# Fitting a minibinder to an extended segment of a replication protein

An extended stretch of protein chain poses a double chemical problem: its backbone amides and carbonyls need hydrogen-bond partners, while its nonpolar side chains need cover from water. The site on this target, a replication protein from Gammaproteobacteria, includes such a stretch, with loops and charged helices nearby.

Target sequence: MLWGAEGAFTPGISTPETRDVEALRLFQSFLCNSADERTKLSNVIMLWETVPKYSGEILNSVKNEELPNAHEVDFAIADHPFKMTLFPGTYYPTKNSKPLRRYPGAREQAVEQALIHLACDQAEMHRVDGETLYRVQFSIRDMARVLKAMGSTLSHAQVRQALEVLSSTIMTIKEGNDQRSSDKRHPILPSFDRIQSKEGLKQGKDVWRVQLHPLVSHAIRNVTYRQYPLSHTFGFTPYASYLIRQMHYLAPNISPAHPFTFRIQALRATTPGLNHKKISGSINALKRELEKMKVAGLLEDFHVEEIFPKRRPRGRPSPIDAEFTLHPGKDWIQHVMAGSRRMGENERTLGLPRSQRKARQETLPLL

Starting 76-residue minibinder: HHGYKTHQYFVQLTNPRGRVRPLDLRVRVPEDASIEEILRVAERELRRLMRENGIPRSEHDRLIREILRMIRRPLQ

Predicted starting complex, target first:
Amino acid sequence: MLWGAEGAFTPGISTPETRDVEALRLFQSFLCNSADERTKLSNVIMLWETVPKYSGEILNSVKNEELPNAHEVDFAIADHPFKMTLFPGTYYPTKNSKPLRRYPGAREQAVEQALIHLACDQAEMHRVDGETLYRVQFSIRDMARVLKAMGSTLSHAQVRQALEVLSSTIMTIKEGNDQRSSDKRHPILPSFDRIQSKEGLKQGKDVWRVQLHPLVSHAIRNVTYRQYPLSHTFGFTPYASYLIRQMHYLAPNISPAHPFTFRIQALRATTPGLNHKKISGSINALKRELEKMKVAGLLEDFHVEEIFPKRRPRGRPSPIDAEFTLHPGKDWIQHVMAGSRRMGENERTLGLPRSQRKARQETLPLL
Amino acid sequence: HHGYKTHQYFVQLTNPRGRVRPLDLRVRVPEDASIEEILRVAERELRRLMRENGIPRSEHDRLIREILRMIRRPLQ
Repeated sequence: MLWGAEGAFTPGISTPETRDVEALRLFQSFLCNSADERTKLSNVIMLWETVPKYSGEILNSVKNEELPNAHEVDFAIADHPFKMTLFPGTYYPTKNSKPLRRYPGAREQAVEQALIHLACDQAEMHRVDGETLYRVQFSIRDMARVLKAMGSTLSHAQVRQALEVLSSTIMTIKEGNDQRSSDKRHPILPSFDRIQSKEGLKQGKDVWRVQLHPLVSHAIRNVTYRQYPLSHTFGFTPYASYLIRQMHYLAPNISPAHPFTFRIQALRATTPGLNHKKISGSINALKRELEKMKVAGLLEDFHVEEIFPKRRPRGRPSPIDAEFTLHPGKDWIQHVMAGSRRMGENERTLGLPRSQRKARQETLPLL
Repeated sequence: HHGYKTHQYFVQLTNPRGRVRPLDLRVRVPEDASIEEILRVAERELRRLMRENGIPRSEHDRLIREILRMIRRPLQ
């Protein structure tokens, strides 16, 4: 009410087509000082990154005919409850083989992150029936090159299989008691095309075009993503890389006075690679990764408080959980600050309300 | 059957302090509507949106005139 009393409003307009193109351009623009620095940056997509899409990898250890038909996981963002359901994807091990079922795991996670990085340069917008779709065009060779730079060495066949799994894994996400939630089913990658040209055949490579998930497209249009240094994840395990991304979007105010804390059981529930029989094995594995982050200058320090059962057996007790406290390095803090500045600039450019509260209180779009 | 189509505009109203009030303007007209018909419906919808969003009435006529000019300009 008070805004109009202090001065005149300045109007601006855009169409959905123009706005959504600009939103993509902003997603592809980074706050950085050089073209080389730009190649080391990517986006972490807030709600999308938190969804435990890769939590089902442990289920793949059974015989294929015994693979569970669904995987349900409860998760929360800022105490707002959600339920994800995955239906396993299918892939072809070889040409002419029968398809096998698989839940997406660390391989598929790496391919998705490479895809998001490629989208920062190669995504394009399409309007279909009044709806905006964002698509990424790439070759399997180029995808494999990005993955290799990230520390994931996958064959062309393994990249294809991961894309097949991602495009056939059906996912639903439901807000807890929100009766307005849509229970629509989408593949993690809703569609893809193989495009083969004479030029592509010259180098023995196919060109693929994949559609980004509606939650990713929504994030692009609403600036619910953050710039982060992708290169900081190089050489780390999938769960450590996931933790790095989680910190960039969950801890925008991280500082020496405000470290980041989490329970390892929560991390184990959402990302592959921490499924040790005894949780002490997972604790030790994560400590090794955090020591590497400390040596690399990403962390100033970290602390671990192990949590034990109320009733302890004789001898050395075994922990049931652990609380980790991470103290950021100076470079980490600078990247988080850059991410916050860029997010604010992009919100202003698109005429969106400024608010960290908006990002934390985002509901699922009605698709 | 002659149908309708919807022209959608995202209107941003920025105050002198830089805060933005967004309006989602949807102009539903027959497929063969003239620019004048589009602008007439747009004006009606803008007045409704401004009332619903608490935009001071002293601003309405000026803002609508400016927004309609922006809508007309791209079609020229």

In the starting model, the binder's first strand pairs with the backbone of target Thr10, Gly12 and Ser14, and its second helix lies against target Phe9, Pro11 and Ile13. All structures and binding outcomes here are computed rather than measured.

## 1. Ile71Val

Should Ile71Val go into an affinity-maturation round? It is optional, as predicted binding seems unaffected. Binder Ile71, in the second helix, only grazes target Ile13, and the shorter valine does the same. Binder Gln12 loses its contact with target Gly351, at no evident cost. The starting design stays in place.

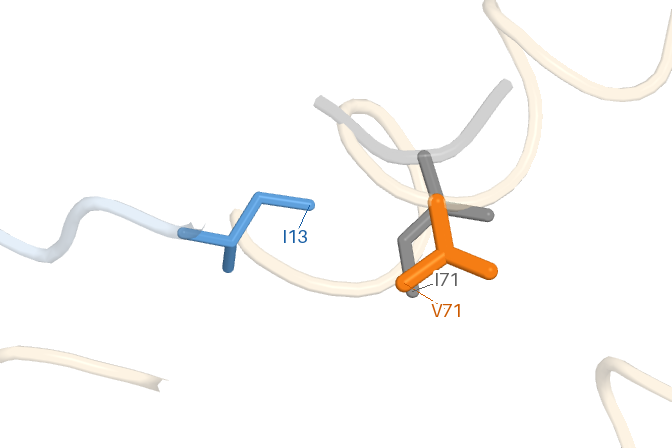
Ile71Val beside target Ile13, with the old side chain in gray, the new one in orange and the target in blue. Only one of the repeated predictions is pictured each time, with dashes for its possible hydrogen bonds; the discussion ignores those that don't recur across predictions.

## 2. Phe10Tyr

If the Phe10Tyr mutant were built, would it beat the best design so far? Most likely, yes, and by a large predicted margin. Binder Phe10, in the first strand, pairs with the backbone of target Ser14 and rests against target Thr15, Pro16 and Arg19. Tyrosine keeps all of this, adds packing with target Ser14 and Asp20, and hydrogen-bonds to Asp20. Binder Tyr9 also gains contact with target Ile13.

Tyrosine is phenylalanine with a hydroxyl at its tip, so the likely advantage is a ring that preserves the packing while presenting a polar group to charged surroundings. Phe10Tyr is carried forward.

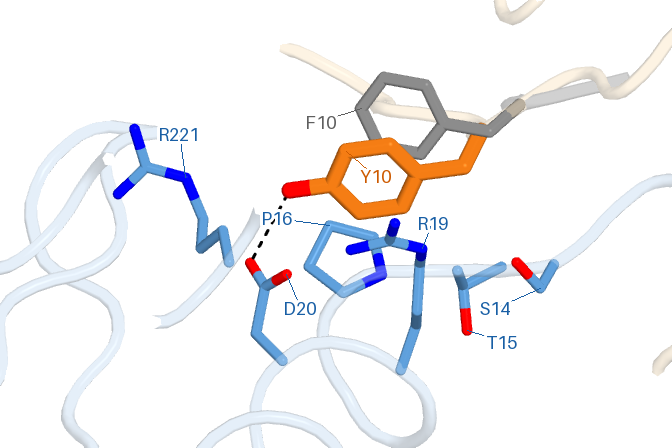
Phe10Tyr with target Ser14, Thr15, Pro16, Arg19 and Asp20.

## 3. Tyr10Glu + Glu66Gly

Does Tyr10Glu + Glu66Gly leave affinity intact? No, predicted affinity drops sharply. The mutant cannot be placed reliably on the target, so its contacts are unknown. Glutamate removes the ring at binder position 10 and could bring negative charge near target Asp20. Glycine removes the side chain that meets target Pro11 and may loosen the binder's second helix. Either edit could be responsible, and neither is kept.

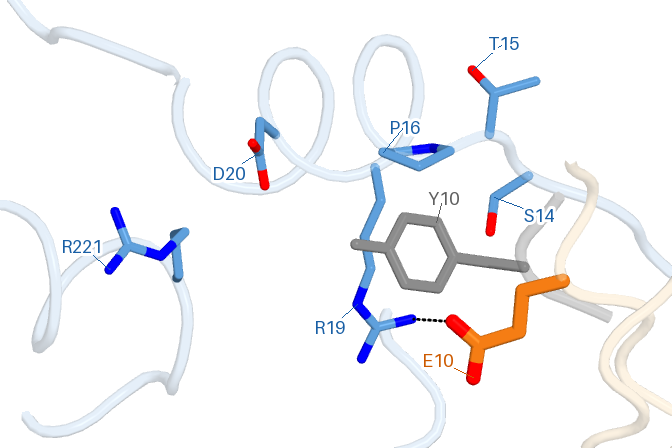
Tyr10Glu with target Ser14, Pro16, Arg19 and Asp20.

## 4. Tyr10Trp + Glu59Tyr

Is Tyr10Trp + Glu59Tyr favorable or unfavorable for binding? It is predicted to be strongly unfavorable, and no trustworthy bound arrangement emerges. Tryptophan is aromatic, but it is bulkier than tyrosine and lacks the hydroxyl that reaches target Asp20. Binder Glu59, in the second helix, lies along target Gly7, Ala8 and Phe9 and hydrogen-bonds to the Ala8 backbone, a fit that tyrosine may not reproduce. The effects cannot be separated here, and both edits are dropped.

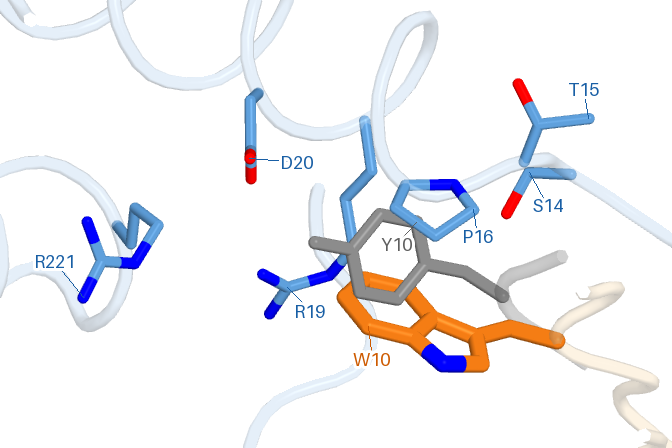
Tyr10Trp near target Thr15, Pro16, Arg19 and Asp20.

## 5. Tyr10His + Leu13Pro

Does Tyr10His + Leu13Pro improve binding? No, computed binding is far worse, with no dependable model of the complex. Both edits fall in the binder's first strand. Histidine has a smaller ring and a shorter reach than tyrosine. Proline replaces a leucine that covers target Phe9 and Pro11, and its constrained backbone and missing amide hydrogen tend to disrupt strands. Either could do the damage, and the pair is discarded.

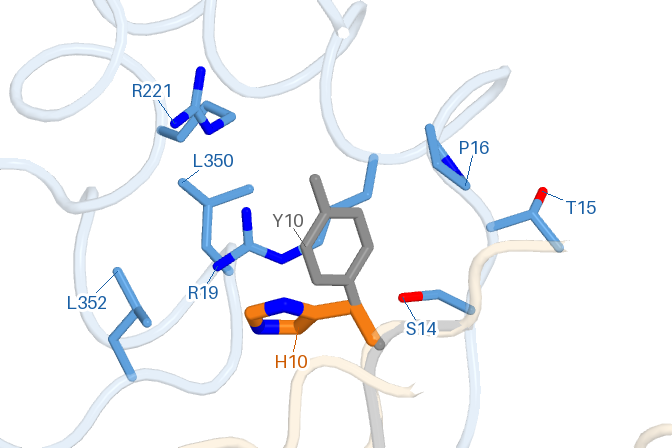
Tyr10His, with the mutant overlaid on the earlier design's pose, near target Ser14, Thr15, Pro16 and Arg19.

## 6. Tyr9Gln

Is Tyr9Gln tolerated without loss of affinity? No, a large loss is predicted. Binder Tyr9, in the first strand, lies against target Ile13 and Thr15, whereas the glutamine mutant has no reliable placement. A flexible, polar side chain may be a poor substitute for the broad ring in this arrangement, though there are no new contacts to confirm it. The best design so far is unchanged.

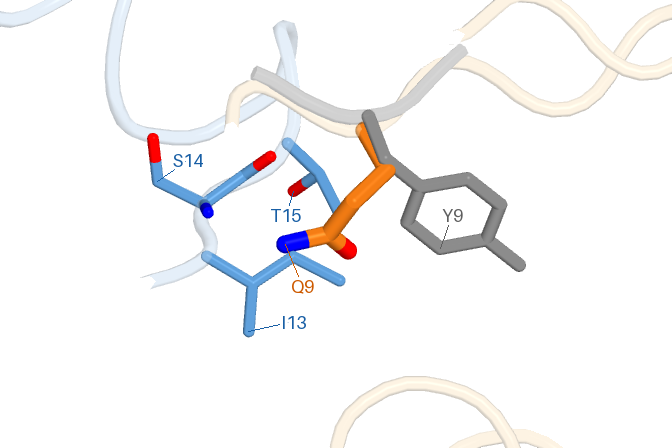
Tyr9Gln, with the mutant overlaid on the earlier design's pose, beside target Ile13, Ser14 and Thr15.

## 7. Asn53Gln + Pro74Leu

Should Asn53Gln + Pro74Leu go into an affinity-maturation round? Yes, the pair seems to boost predicted binding. Binder position 53, in the first helix, makes no consistent target contact as either residue. Binder Pro74, in the second helix, makes none either, but leucine there reaches target Ile13.

Extra nonpolar cover is a plausible explanation, and removing a proline may also steady the helix. Neither edit is tested alone, so the credit belongs to the pair, and both are carried forward.

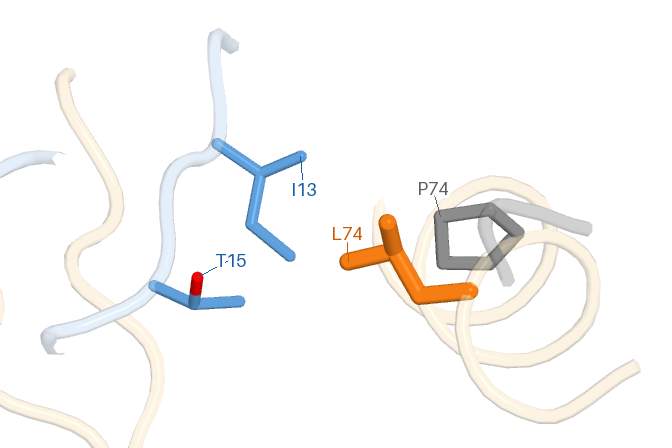
Pro74Leu, with the old binder overlaid on the new pose, beside target Ile13 and Thr15.

## 8. Arg26Val + Leu63Gln

If built, would the Arg26Val + Leu63Gln mutant beat the best design so far? Probably not; it is expected to fall far short, and its position on the target is uncertain. Valine cannot make the salt bridge between binder Arg26, in the second strand, and target Glu131. Glutamine puts a polar amide where binder Leu63, in the second helix, covers the nonpolar rings of target Phe9 and Pro11. Either change could matter, and both are left behind.

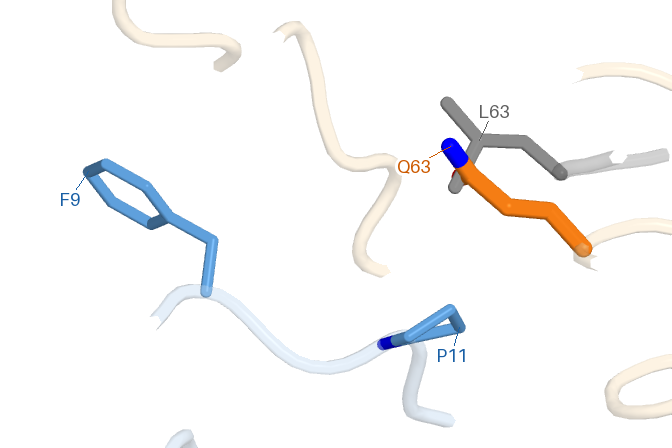
Leu63Gln with target Phe9 and Pro11.

## 9. Arg62Tyr

Does Arg62Tyr leave affinity intact? No, modelled affinity drops. Binder Arg62, in the second helix, hydrogen-bonds to the backbone of target Phe9. Tyrosine merely brushes that residue, and binder Glu66 also loses contact with target Pro11. A long, flexible donor probably reaches this backbone more easily than a rigid ring does. Arginine stays.

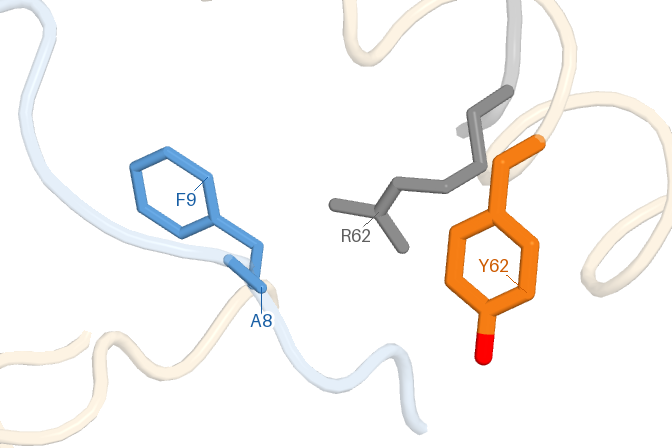
Arg62Tyr beside target Ala8 and Phe9.

## 10. Tyr10Phe

Is Tyr10Phe favorable or unfavorable for binding? It is unfavorable, by a large computed margin. Phenylalanine retains the backbone pairing and the contacts with target Thr15, Pro16 and Arg19, but gives up packing with target Ser14 and all contact with Asp20. Elsewhere, binder Gln8 loses a hydrogen bond to target Arg127, binder Arg26 its salt bridge to target Glu131, and binder Glu59 a hydrogen bond to the target Phe9 backbone.

This reversal isolates the hydroxyl and suggests that it helps seat the wider interface. Tyrosine is retained.

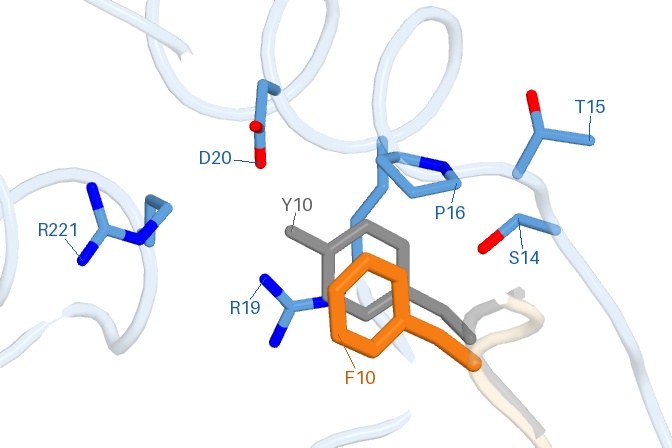
Tyr10Phe with target Ser14, Thr15, Pro16, Arg19 and Asp20.

## 11. Val11Thr

Does Val11Thr improve binding? No, it makes predicted binding worse. At this position in the binder's first strand, valine and threonine both only skim target Gly12 and Ile13, so the local contacts do not explain the result. Farther away, binder Glu59 loses its hydrogen bond to the target Phe9 backbone, which may point to an indirect effect. Valine stays.

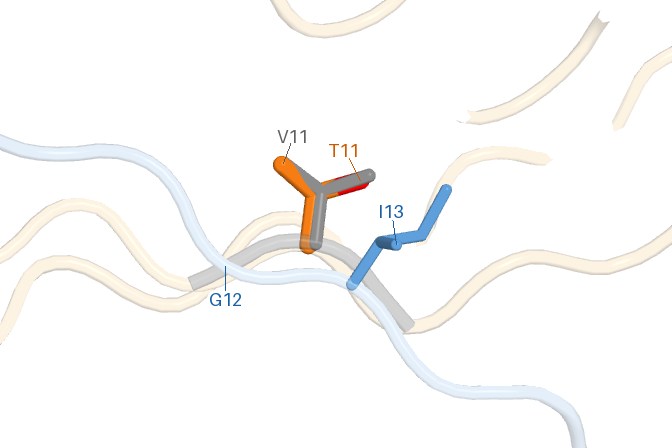
Val11Thr beside target Gly12 and Ile13.

## 12. Gln12Thr + Ile55Val

Is Gln12Thr + Ile55Val tolerated without loss of affinity? Yes, computed affinity is about unchanged. Threonine at binder position 12 keeps the first strand's backbone hydrogen bond to target Gly12, which does not involve the side chain. Shortening the binder's loop residue Ile55 ends its contact with target Phe9, and binder Glu59 loses packing with target Ala8 and its bond to the Phe9 backbone. These losses appear either cheap or offset. With no gain, the edits are not adopted.

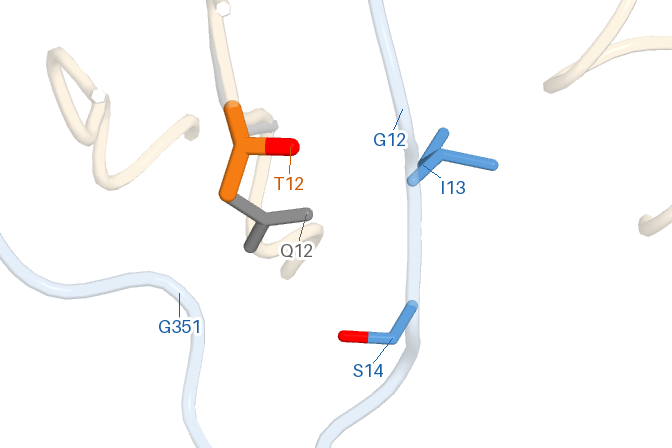
Gln12Thr with target Gly12, Ile13, Ser14 and Gly351.

## 13. Pro16Tyr + Glu59Tyr

Should Pro16Tyr + Glu59Tyr go into an affinity-maturation round? It is optional, since modelled binding seems much the same. Binder Pro16, in a loop, touches target Ala5, Glu6 and Ala8, while tyrosine keeps only Ala5. At binder position 59, tyrosine trades packing and hydrogen bonds with target Ala8 and Phe9 for contact with Gly7.

This target loop appears to accept different partners. The result also casts suspicion on Tyr10Trp in mutant 4, without proving it responsible. Neither edit is carried forward.

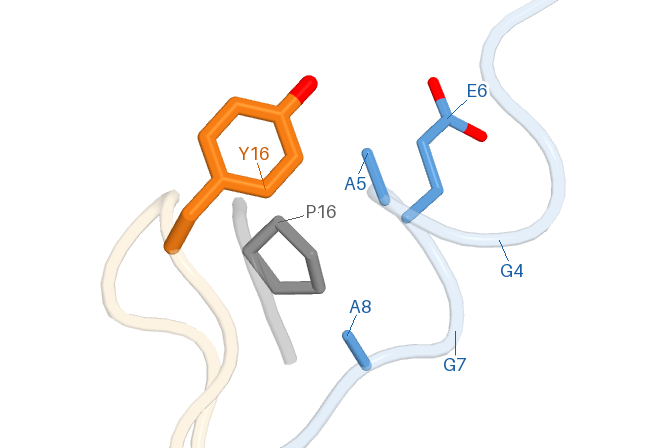
Binder Pro16Tyr beside target Ala5, Glu6, Gly7 and Ala8.

## 14. Tyr9Gln + Pro22Trp

If built, would the Tyr9Gln + Pro22Trp mutant beat the best design so far? Most likely, yes; predicted binding improves. Binder Pro22, in the second strand, touches target Pro353. Tryptophan instead spreads across target Thr18, Arg19, Glu22, Thr349 and Leu350, hydrogen-bonds to Ser14, and pairs backbone to backbone with Thr349. Binder Gln9 keeps contact with target Ile13, loses Thr15 and hydrogen-bonds to the Ser14 backbone.

The binder also shifts. Its Asn15 and Arg21 now meet target Trp3, and its Pro16 meets target Gly7. Binder Gln8 releases target Pro16 and Arg127, and binder Tyr10 leaves target Thr15.

Tyr9Gln alone fares very poorly in mutant 6, so the large indole bridging target helices plausibly supports an arrangement that accommodates glutamine. Pro22Trp is not tested alone, however, and the surrounding design differs too. Both edits are carried forward.

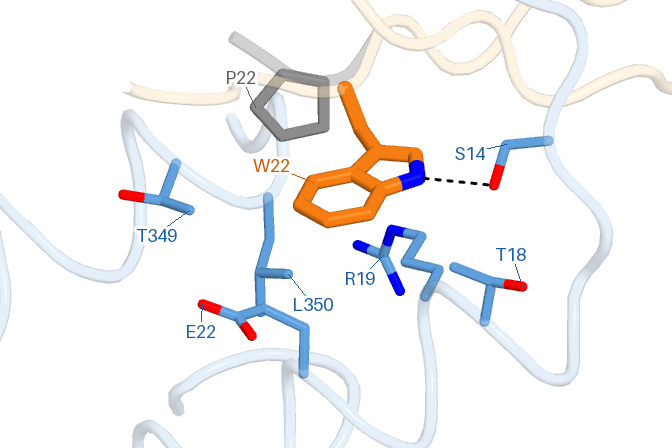
Pro22Trp, with the old binder overlaid on the new pose, among target Ser14, Thr18, Arg19, Glu22, Thr349 and Leu350.

## 15. Tyr10Asn

Does Tyr10Asn leave affinity intact? No, predicted affinity falls steeply. Asparagine preserves the backbone bond to target Ser14 and the contact with target Arg19, but loses packing against target Ser14 and Pro16. In the shifted arrangement, tyrosine shows no hydrogen bond to target Asp20, so the ring's surface appears to matter in its own right. Tyrosine stays.

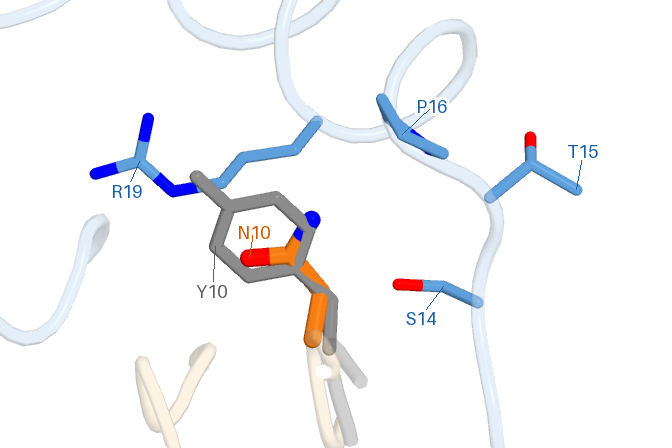
Tyr10Asn with target Ser14, Thr15, Pro16 and Arg19.

## The final design and what this target wants

The overall best is mutant 14, which differs from the start by Tyr9Gln + Phe10Tyr + Pro22Trp + Asn53Gln + Pro74Leu. It is predicted to bind far better than the starting design, and its interface is modelled with confidence.

Final sequence: HHGYKTHQQYVQLTNPRGRVRWLDLRVRVPEDASIEEILRVAERELRRLMREQGIPRSEHDRLIREILRMIRRLLQ

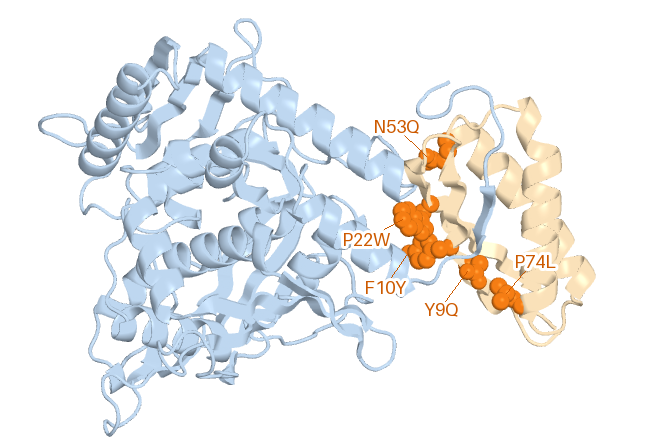
The whole final complex, with the target in pale blue, the binder in pale orange and the side chains that differ from the start as orange spheres.

The predictions favor a binder strand whose positions 10, 12 and 14 pair with the backbone of target Ser14, Gly12 and Thr10. The clearest side-chain preference is tyrosine at binder position 10, which combines a ring with a polar tip. Tryptophan at position 22, lying between target helices, is favored together with glutamine at 9.

The favored models also cover target Phe9, Pro11 and Ile13 with nonpolar side chains, supplied by binder Leu13, Leu63, Ile67, Met70 and Leu74, while binder Arg62 donates a hydrogen bond to the target backbone. Binder positions 12, 16, 55, 59 and 71 look more forgiving in the combinations tried.

The predictions argue against replacing binder Tyr10, introducing Gln9 on its own, or placing threonine at 11 or tyrosine at 62. Proline in the pairing strand, glycine in the contacting helix, a polar residue at 63 and loss of binder Arg26 also deserve caution, although that evidence comes only from paired edits.